The target is a type II toxin-antitoxin system YafQ family toxin from bacteria.

Target sequence: MRKPSYTTQFQRDLRLQQRRGKDSDKLKQVLTALINEEPLAERHRDHPLKGNFKNRRECHIEPDWLLIYKLDEDKIIFERTGRHSDLFE

Starting nanobody, numbered sequentially along the chain: EVQLVESGGGLVQPGGSLTLSCAASGFTFSINGMAWYRQAPGKKRELVAFIIYGVFDLYMDSVKGRFTISRDNAKNSVYLQMNSLRAEDTAVYYCAANPGDSTLYSWGQGTLVTVSS

Co-folded model of the target and the binder:
Amino acid sequence: MRKPSYTTQFQRDLRLQQRRGKDSDKLKQVLTALINEEPLAERHRDHPLKGNFKNRRECHIEPDWLLIYKLDEDKIIFERTGRHSDLFE
Amino acid sequence: EVQLVESGGGLVQPGGSLTLSCAASGFTFSINGMAWYRQAPGKKRELVAFIIYGVFDLYMDSVKGRFTISRDNAKNSVYLQMNSLRAEDTAVYYCAANPGDSTLYSWGQGTLVTVSS
Repeated sequence: MRKPSYTTQFQRDLRLQQRRGKDSDKLKQVLTALINEEPLAERHRDHPLKGNFKNRRECHIEPDWLLIYKLDEDKIIFERTGRHSDLFE
Repeated sequence: EVQLVESGGGLVQPGGSLTLSCAASGFTFSINGMAWYRQAPGKKRELVAFIIYGVFDLYMDSVKGRFTISRDNAKNSVYLQMNSLRAEDTAVYYCAANPGDSTLYSWGQGTLVTVSS
């Protein structure tokens, strides 16, 4: 089981998704699976990011609702969430 | 340094309720990422509830609908309201803190909850 944490930016990103009416239960299911080190279903397309995102992973809560997180030993750090355009401009 | 002190544990009958408290203190304390864990005898420590300030609460399925995490920023405190307690909820309950961007993850000493007739 990983130790969860999150960045200040993740908190702001989450507030935006809530204002957009996104279903928080979908996000909570993915976060729970990641914290428990359980495999994500294939539809979430969990994969490592490249380049300046070393040690970061990306998965899809929905097709255009992304979660970016970092694995650091026994910790998981939720860094960003939102639309591709929000995160990568 | 962040210090966490749990309280409110005890012996309770099945179907009963308890409120656990976690008082946090520290020189540069933030309670943006607070959680409750538990460890039953012979089992691994497991997440019970995780709160993201001002956003949402996350609960494990085993406690969903029965437990409620909350916070009081003025007192730097986090609470776990436990209702409809079952024997399988018997465990040492730990408060945990991760202050946002910190690399530190702090634990309390734990408080014992025993659910038994």

Every structure and binding outcome described here comes from a computational prediction, and none has been measured.

## Round 1: Y53→L

Honestly, the Y53→L mutant looks like a step backward in predicted binding. In the binder's CDR2 loop, Y53 makes hydrogen bonds involving backbone atoms with target Y6 and Q11. Leucine trades these for packing against target Q11 and R15, and binder L58 loses touch with target L31. A new hydrogen bond from binder N98 to target S5 apparently doesn't cover the cost, so the starting design remains the current lead.

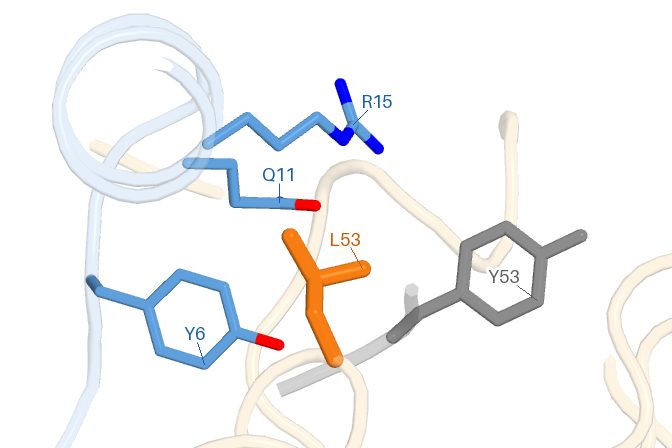
Y53→L beside target Y6, Q11 and R15, with the old side chain in gray, the new one in orange and target residues in blue. Throughout, dashed lines are the polar contacts of just the one model drawn; the description keeps to bonds found in a majority of the models.

## Round 2: L58→Q

As for L58→Q, the binder ends up binding worse in the prediction. L58, also in CDR2, rests against K28 and L31 on a target helix. With glutamine, the model can't settle on a reliable pose, so there are no new contacts to read. A polar amide is plausibly a poor partner for a leucine and the greasy stem of a lysine.

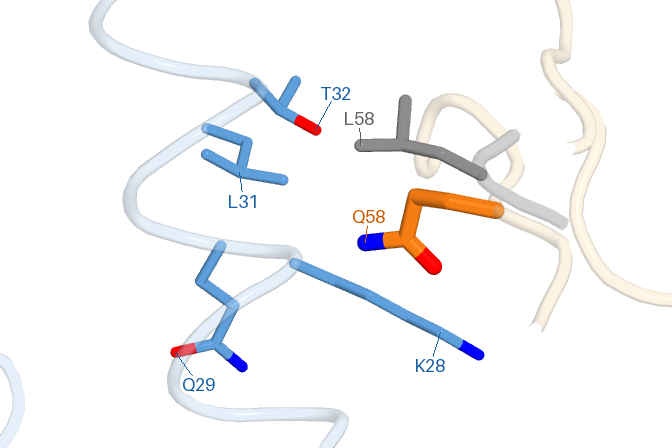
L58→Q with target K28, Q29, L31 and T32.

## Round 3: I52→T

Where I52→T is made, predicted affinity drops sharply. This CDR2 isoleucine sits against target Y6, while the threonine variant can't be placed with confidence. Threonine keeps the branched shape but is smaller and carries a hydroxyl, which suggests that the target's tyrosine needs more nonpolar surface here.

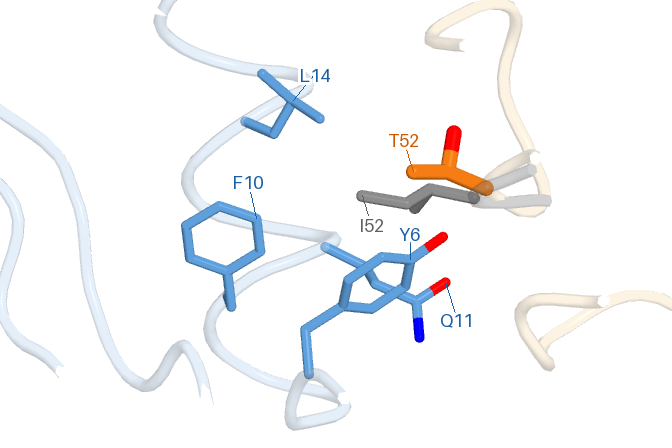
I52→T with target Y6, F10, Q11 and L14.

## Round 4: L58→T

The model says L58→T weakens the interface with the target. Threonine finds a hydrogen bond to target T32 but gives up leucine's contacts with target K28 and L31. Nearby, binder F56 also comes away from target L27. The polar bond seems a poor exchange for hydrophobic packing, and the current lead is unchanged.

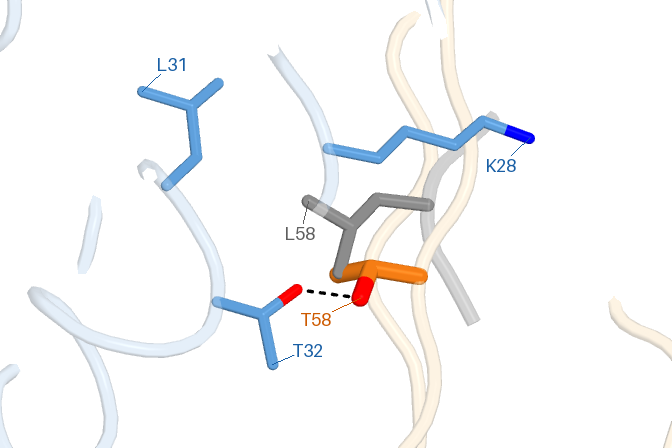
L58→T with target K28, L31 and T32.

## Round 5: G33→M

The G33→M mutant looks like a big improvement in predicted binding. Glycine at this CDR1 position only grazes target Y6. Methionine lies against that tyrosine and adds a backbone hydrogen bond to it.

Elsewhere, binder D101 gains a backbone-to-backbone hydrogen bond with target Y6, and binder I52 and M60 reach target Q11 and M1, respectively. Binder L47 lets go of target M1, and binder F50 of target Y6. The likely story is that a flexible, nonpolar side chain fills space that glycine left empty and helps the neighboring loops settle. G33→M is carried forward in the current lead.

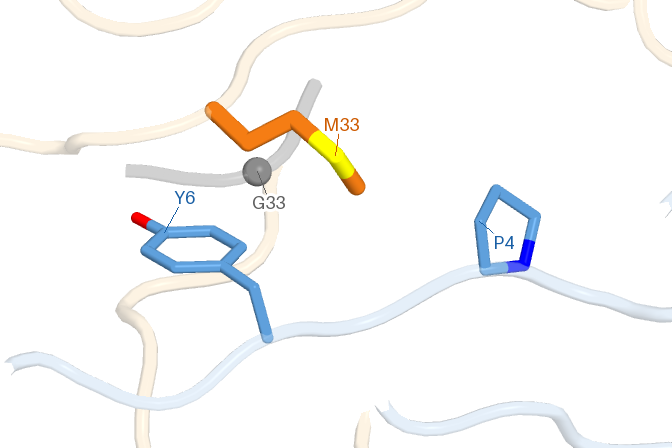
G33→M with target P4 and Y6.

## Round 6: Y105→V

With Y105→V, the binder is predicted to end up binding far worse. Y105 in CDR3 covers target K3 and P4 and hydrogen-bonds to the backbone of that proline. Valine, probably too short to reach the strand, holds no lasting contact. Binder I52, D101 and T103 also lose interactions, so the tyrosine may be steadying more than its own corner.

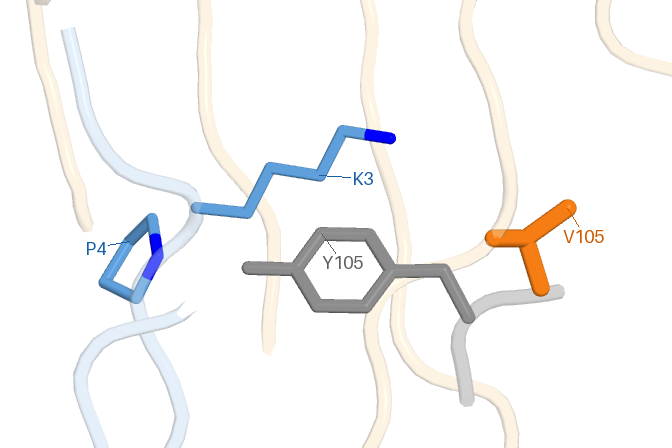
Y105→V with target K3 and P4.

## Round 7: L58→F

Computed affinity falls steeply once L58→F is made. Phenylalanine leans on target T32 instead of K28 and L31. Binder F50 picks up target I35, but the I52, M60 and D101 contacts that the binder gained with G33→M all disappear. Being hydrophobic is evidently not enough here, and the ring may simply be the wrong shape for leucine's spot.

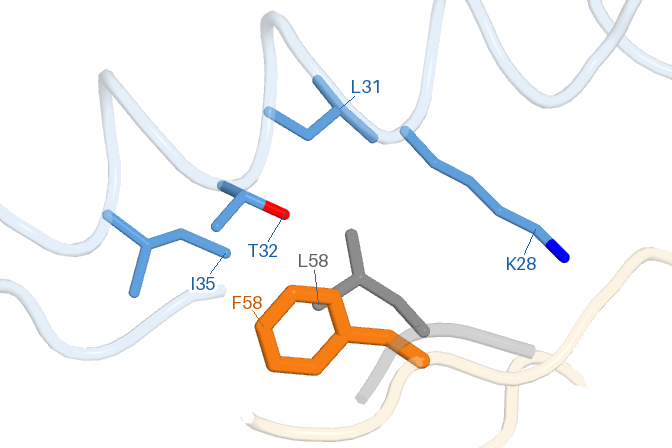
L58→F with target K28, L31, T32 and I35.

## Round 8: F56→A

The model says F56→A badly weakens the interface. In the current lead, this CDR2 ring spans the target's helical residues L14, K28 and L31. The alanine variant yields no trustworthy pose, so the explanation rests on what was removed: a methyl group is unlikely to cover the hydrophobic patch that a whole phenyl ring occupied.

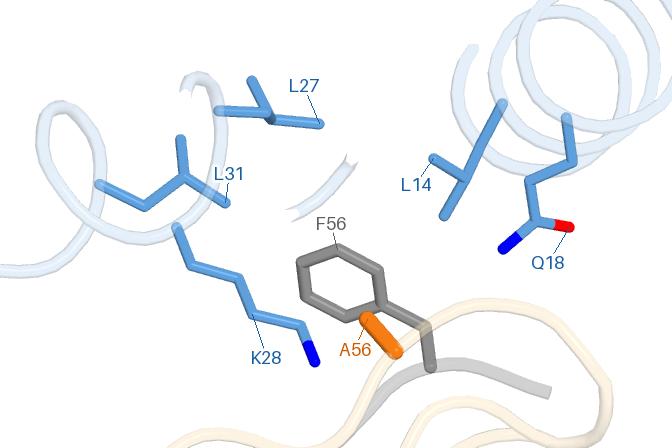
F56→A laid onto the earlier design's pose, with target L14, Q18, L27, K28 and L31.

## Round 9: N32→R

Honestly, the N32→R mutant looks like a step backward in the model. Asparagine in CDR1 nestles against target Y6, whereas arginine only brushes target Q11. Binder D101 loses its backbone bond to target Y6 and its packing against T8, and binder M60 leaves target M1. The long, charged side chain may be hard to accommodate beside the target's tyrosine.

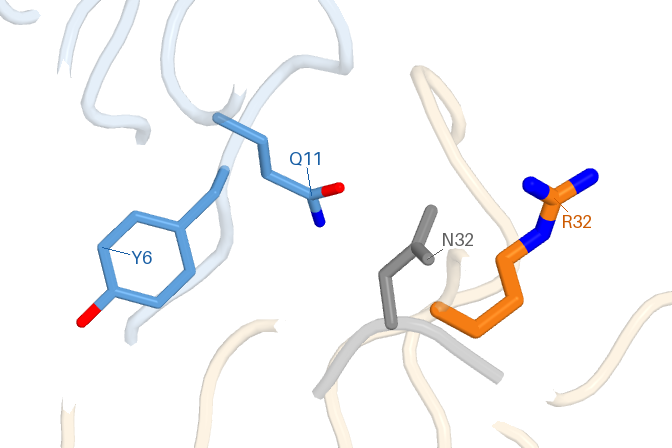
N32→R with target Y6 and Q11.

## Round 10: D101→Y

As for D101→Y, the binder ends up with much worse predicted binding. At this CDR3 position, tyrosine keeps aspartate's packing against target T7 and T8, along with the hydrogen bonds to T8. What goes is the backbone-to-backbone bond with target Y6, plus binder M60's contact with target M1. A bulky ring could nudge the loop out of alignment, though these modest changes don't fully explain so large a drop.

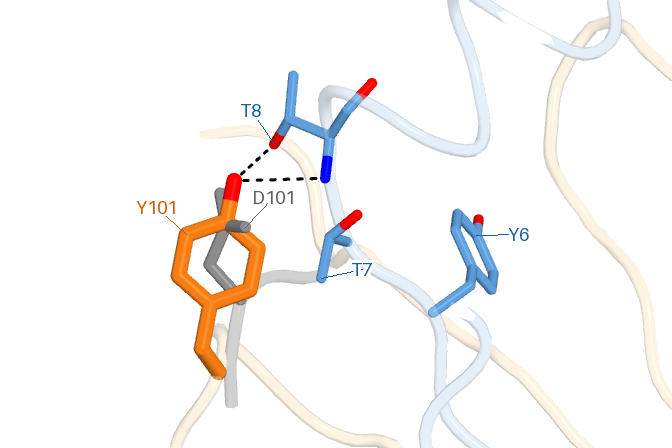
D101→Y with target Y6, T7 and T8.

## Round 11: L58→A

Where L58→A is made, modelled affinity tumbles. Alanine still meets target K28 but no longer reaches L31. The surrounding contacts shuffle, with some gains, but binder L47 and F50 both leave target P4 and binder I52 leaves target Q11. Glutamine, threonine, phenylalanine and alanine have now all trailed leucine, which points to a site that wants a medium-sized nonpolar side chain.

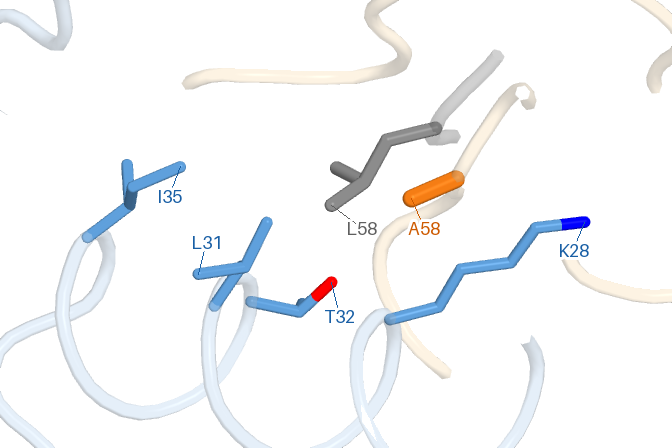
L58→A with target K28, L31, T32 and I35.

## Round 12: T103→Q

According to the model, T103→Q weakens the interface. T103 in CDR3 tucks against the target's strand residues K75 and I77 and hydrogen-bonds to the lysine. Glutamine merely skims that lysine, and binder D101 loses hydrogen bonds to the target backbone at Y6 and T8. Both side chains are polar, so threonine's compact, branched shape is probably what matters.

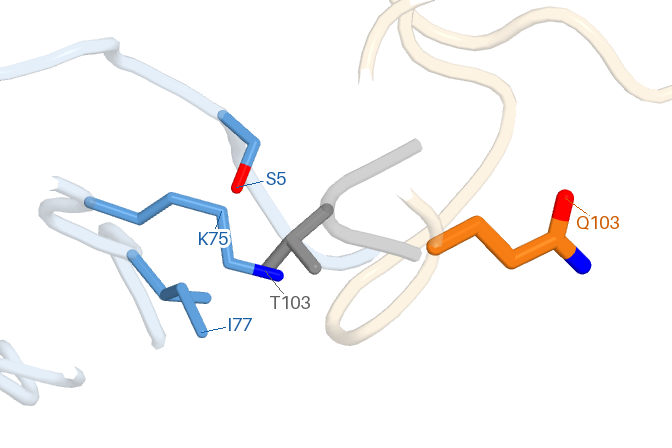
T103→Q with target S5, K75 and I77.

## Round 13: S102→Q

The S102→Q mutant looks like a long step backward in predicted binding. This CDR3 serine has only glancing contact with target S5 and Y6, and glutamine with S5 alone, so direct contacts explain little. Binder F50 gains target I35, but binder I52 loses target Q11 and binder D101 loses its backbone bond to target Y6. Perhaps a small residue here lets the loop hold its shape.

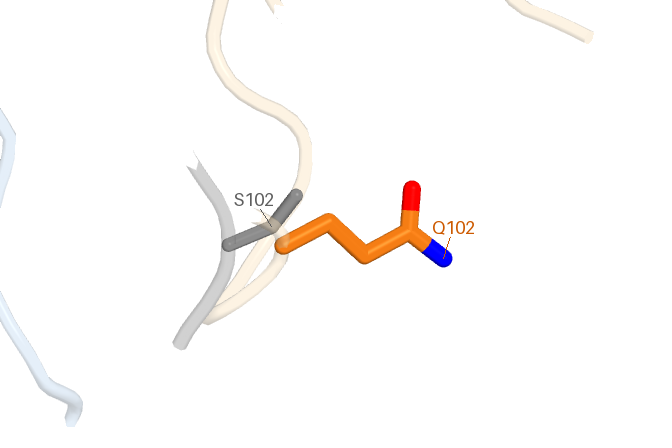
S102→Q, with no target residue close enough to be drawn.

## Round 14: G100→P

As for G100→P, the binder is expected to end up binding better. Glycine in CDR3 hardly meets target Y6, while proline sits against it. Binder I31 also gains a backbone hydrogen bond to that tyrosine. Binder Y53 now contacts target Q11 and hydrogen-bonds to target Q18, as binder V55 loses its own bond to that residue.

Proline adds nonpolar surface and restricts backbone motion, and either could be helping. G100→P joins G33→M in the current lead.

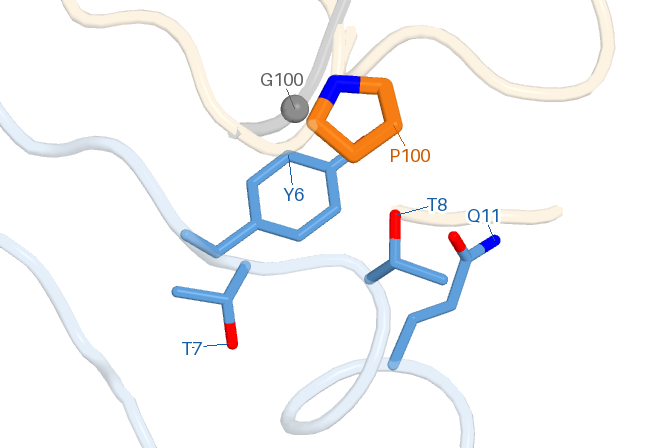
G100→P with target Y6, T7, T8 and Q11.

## Round 15: N98→V

Predicted affinity is essentially preserved with N98→V. Asparagine in CDR3 rests on target S5, and valine makes only faint contact with target P4, S5 and Y6. The hydrogen bond from binder Y53 to target Q18 goes too, suggesting that neither interaction is essential. With no clear gain, the current lead keeps N98.

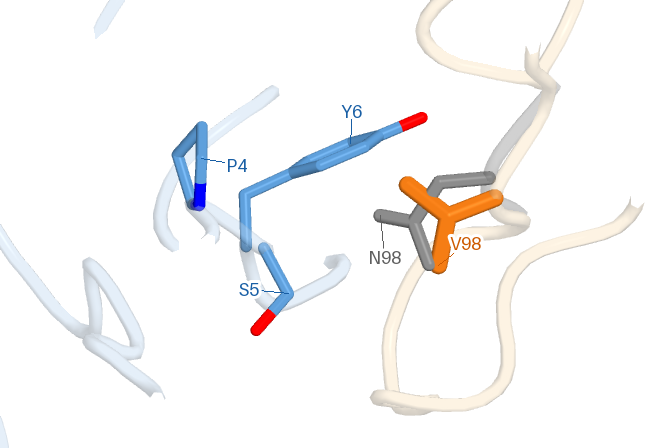
N98→V with target P4, S5 and Y6.

## Round 16: N32→R with P100 in place

The model says N32→R weakens the interface on this background too. Asparagine now only grazes target Y6, and arginine does the same. Binder Y53 loses its hydrogen bond to target Q18, but that same loss came without a clear penalty in round 15. The contacts therefore don't explain this result.

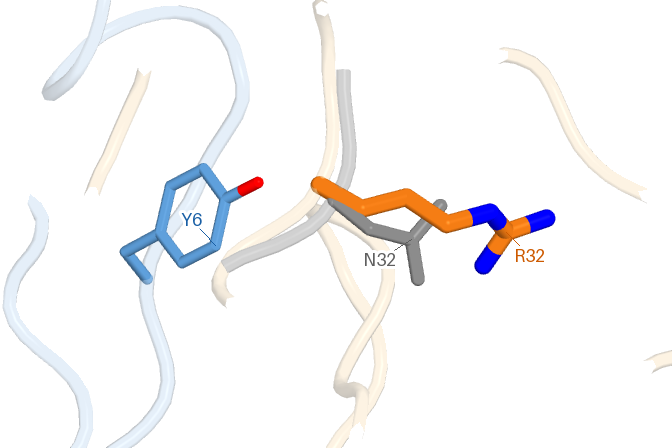
N32→R with target Y6.

## Round 17: D57→T

Honestly, the D57→T mutant looks like a wash in the prediction. D57 in CDR2 holds target K28 through both a backbone hydrogen bond and a salt bridge. Threonine keeps the hydrogen bond and loses the charge pairing. Salt bridges often add little when water competes for the charges, which may be the case here. The current lead keeps D57.

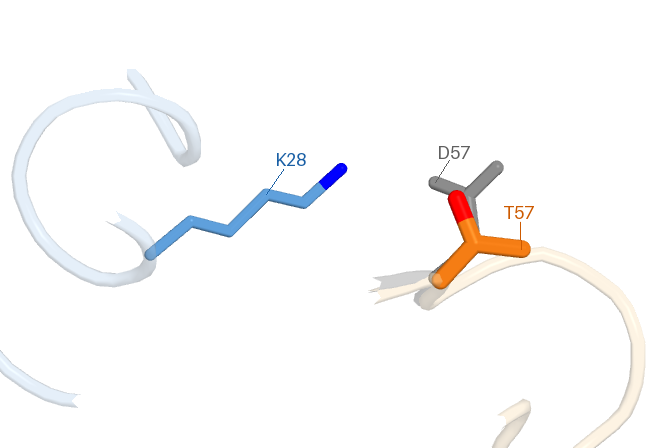
D57→T with target K28.

## Round 18: T28→A

With T28→A, the binder is predicted to bind about as well as before. Neither threonine nor alanine at this CDR1 position makes a persistent contact with the target, so there is presumably little to gain or lose. The edit isn't carried forward.

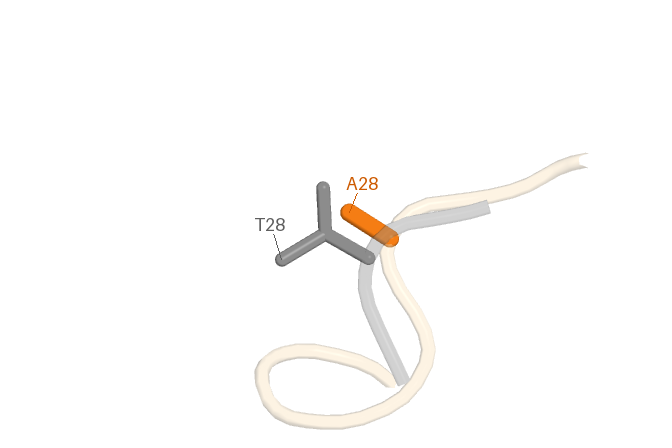
T28→A, with no target residue near enough to be shown.

## The final design

The best design overall is G33→M/G100→P, with a confidently modelled interface and far better predicted binding than the start.

Final sequence: EVQLVESGGGLVQPGGSLTLSCAASGFTFSINMMAWYRQAPGKKRELVAFIIYGVFDLYMDSVKGRFTISRDNAKNSVYLQMNSLRAEDTAVYYCAANPPDSTLYSWGQGTLVTVSS

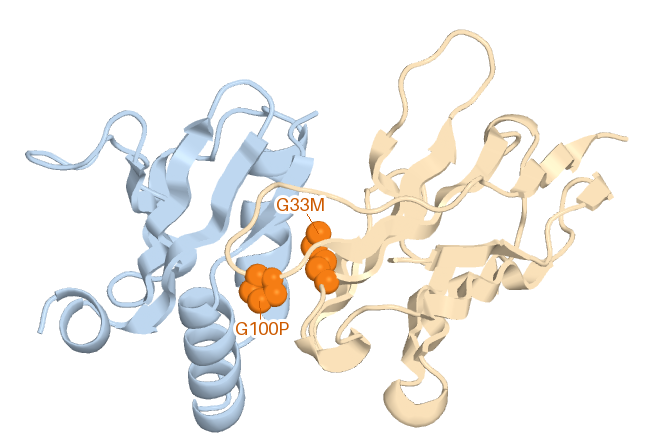
The whole final complex, with the target in pale blue, the binder in pale orange and the side chains that differ from the start as orange spheres.

## What this target wants

The predictions favor a binder that surrounds target Y6. Both retained edits replace a glycine that scarcely reaches it with a nonpolar residue that does: methionine at binder position 33 and proline at 100. Binder I52 adds more hydrophobic cover, while I31, M33 and D101 supply backbone hydrogen bonds.

On the target's helices, the model prefers an aromatic ring at binder position 56 and leucine at 58, together covering target L14, L27, K28 and L31. Along the strands, it favors the reach and hydrogen bonding of binder Y105 at target K3 and P4, and compact binder T103 against target K75 and I77.

The edits to avoid, on these predictions, are those that shrink the binder's aromatics at 56 or 105, swap Y53 for leucine, put polar groups at 52 or 58, or change the size of L58. Arginine at 32 and bulkier residues at 101 through 103 also fare poorly, even where direct contact is slight. There is more freedom at binder positions 28, 57 and 98, where the edits tried leave predicted binding about the same.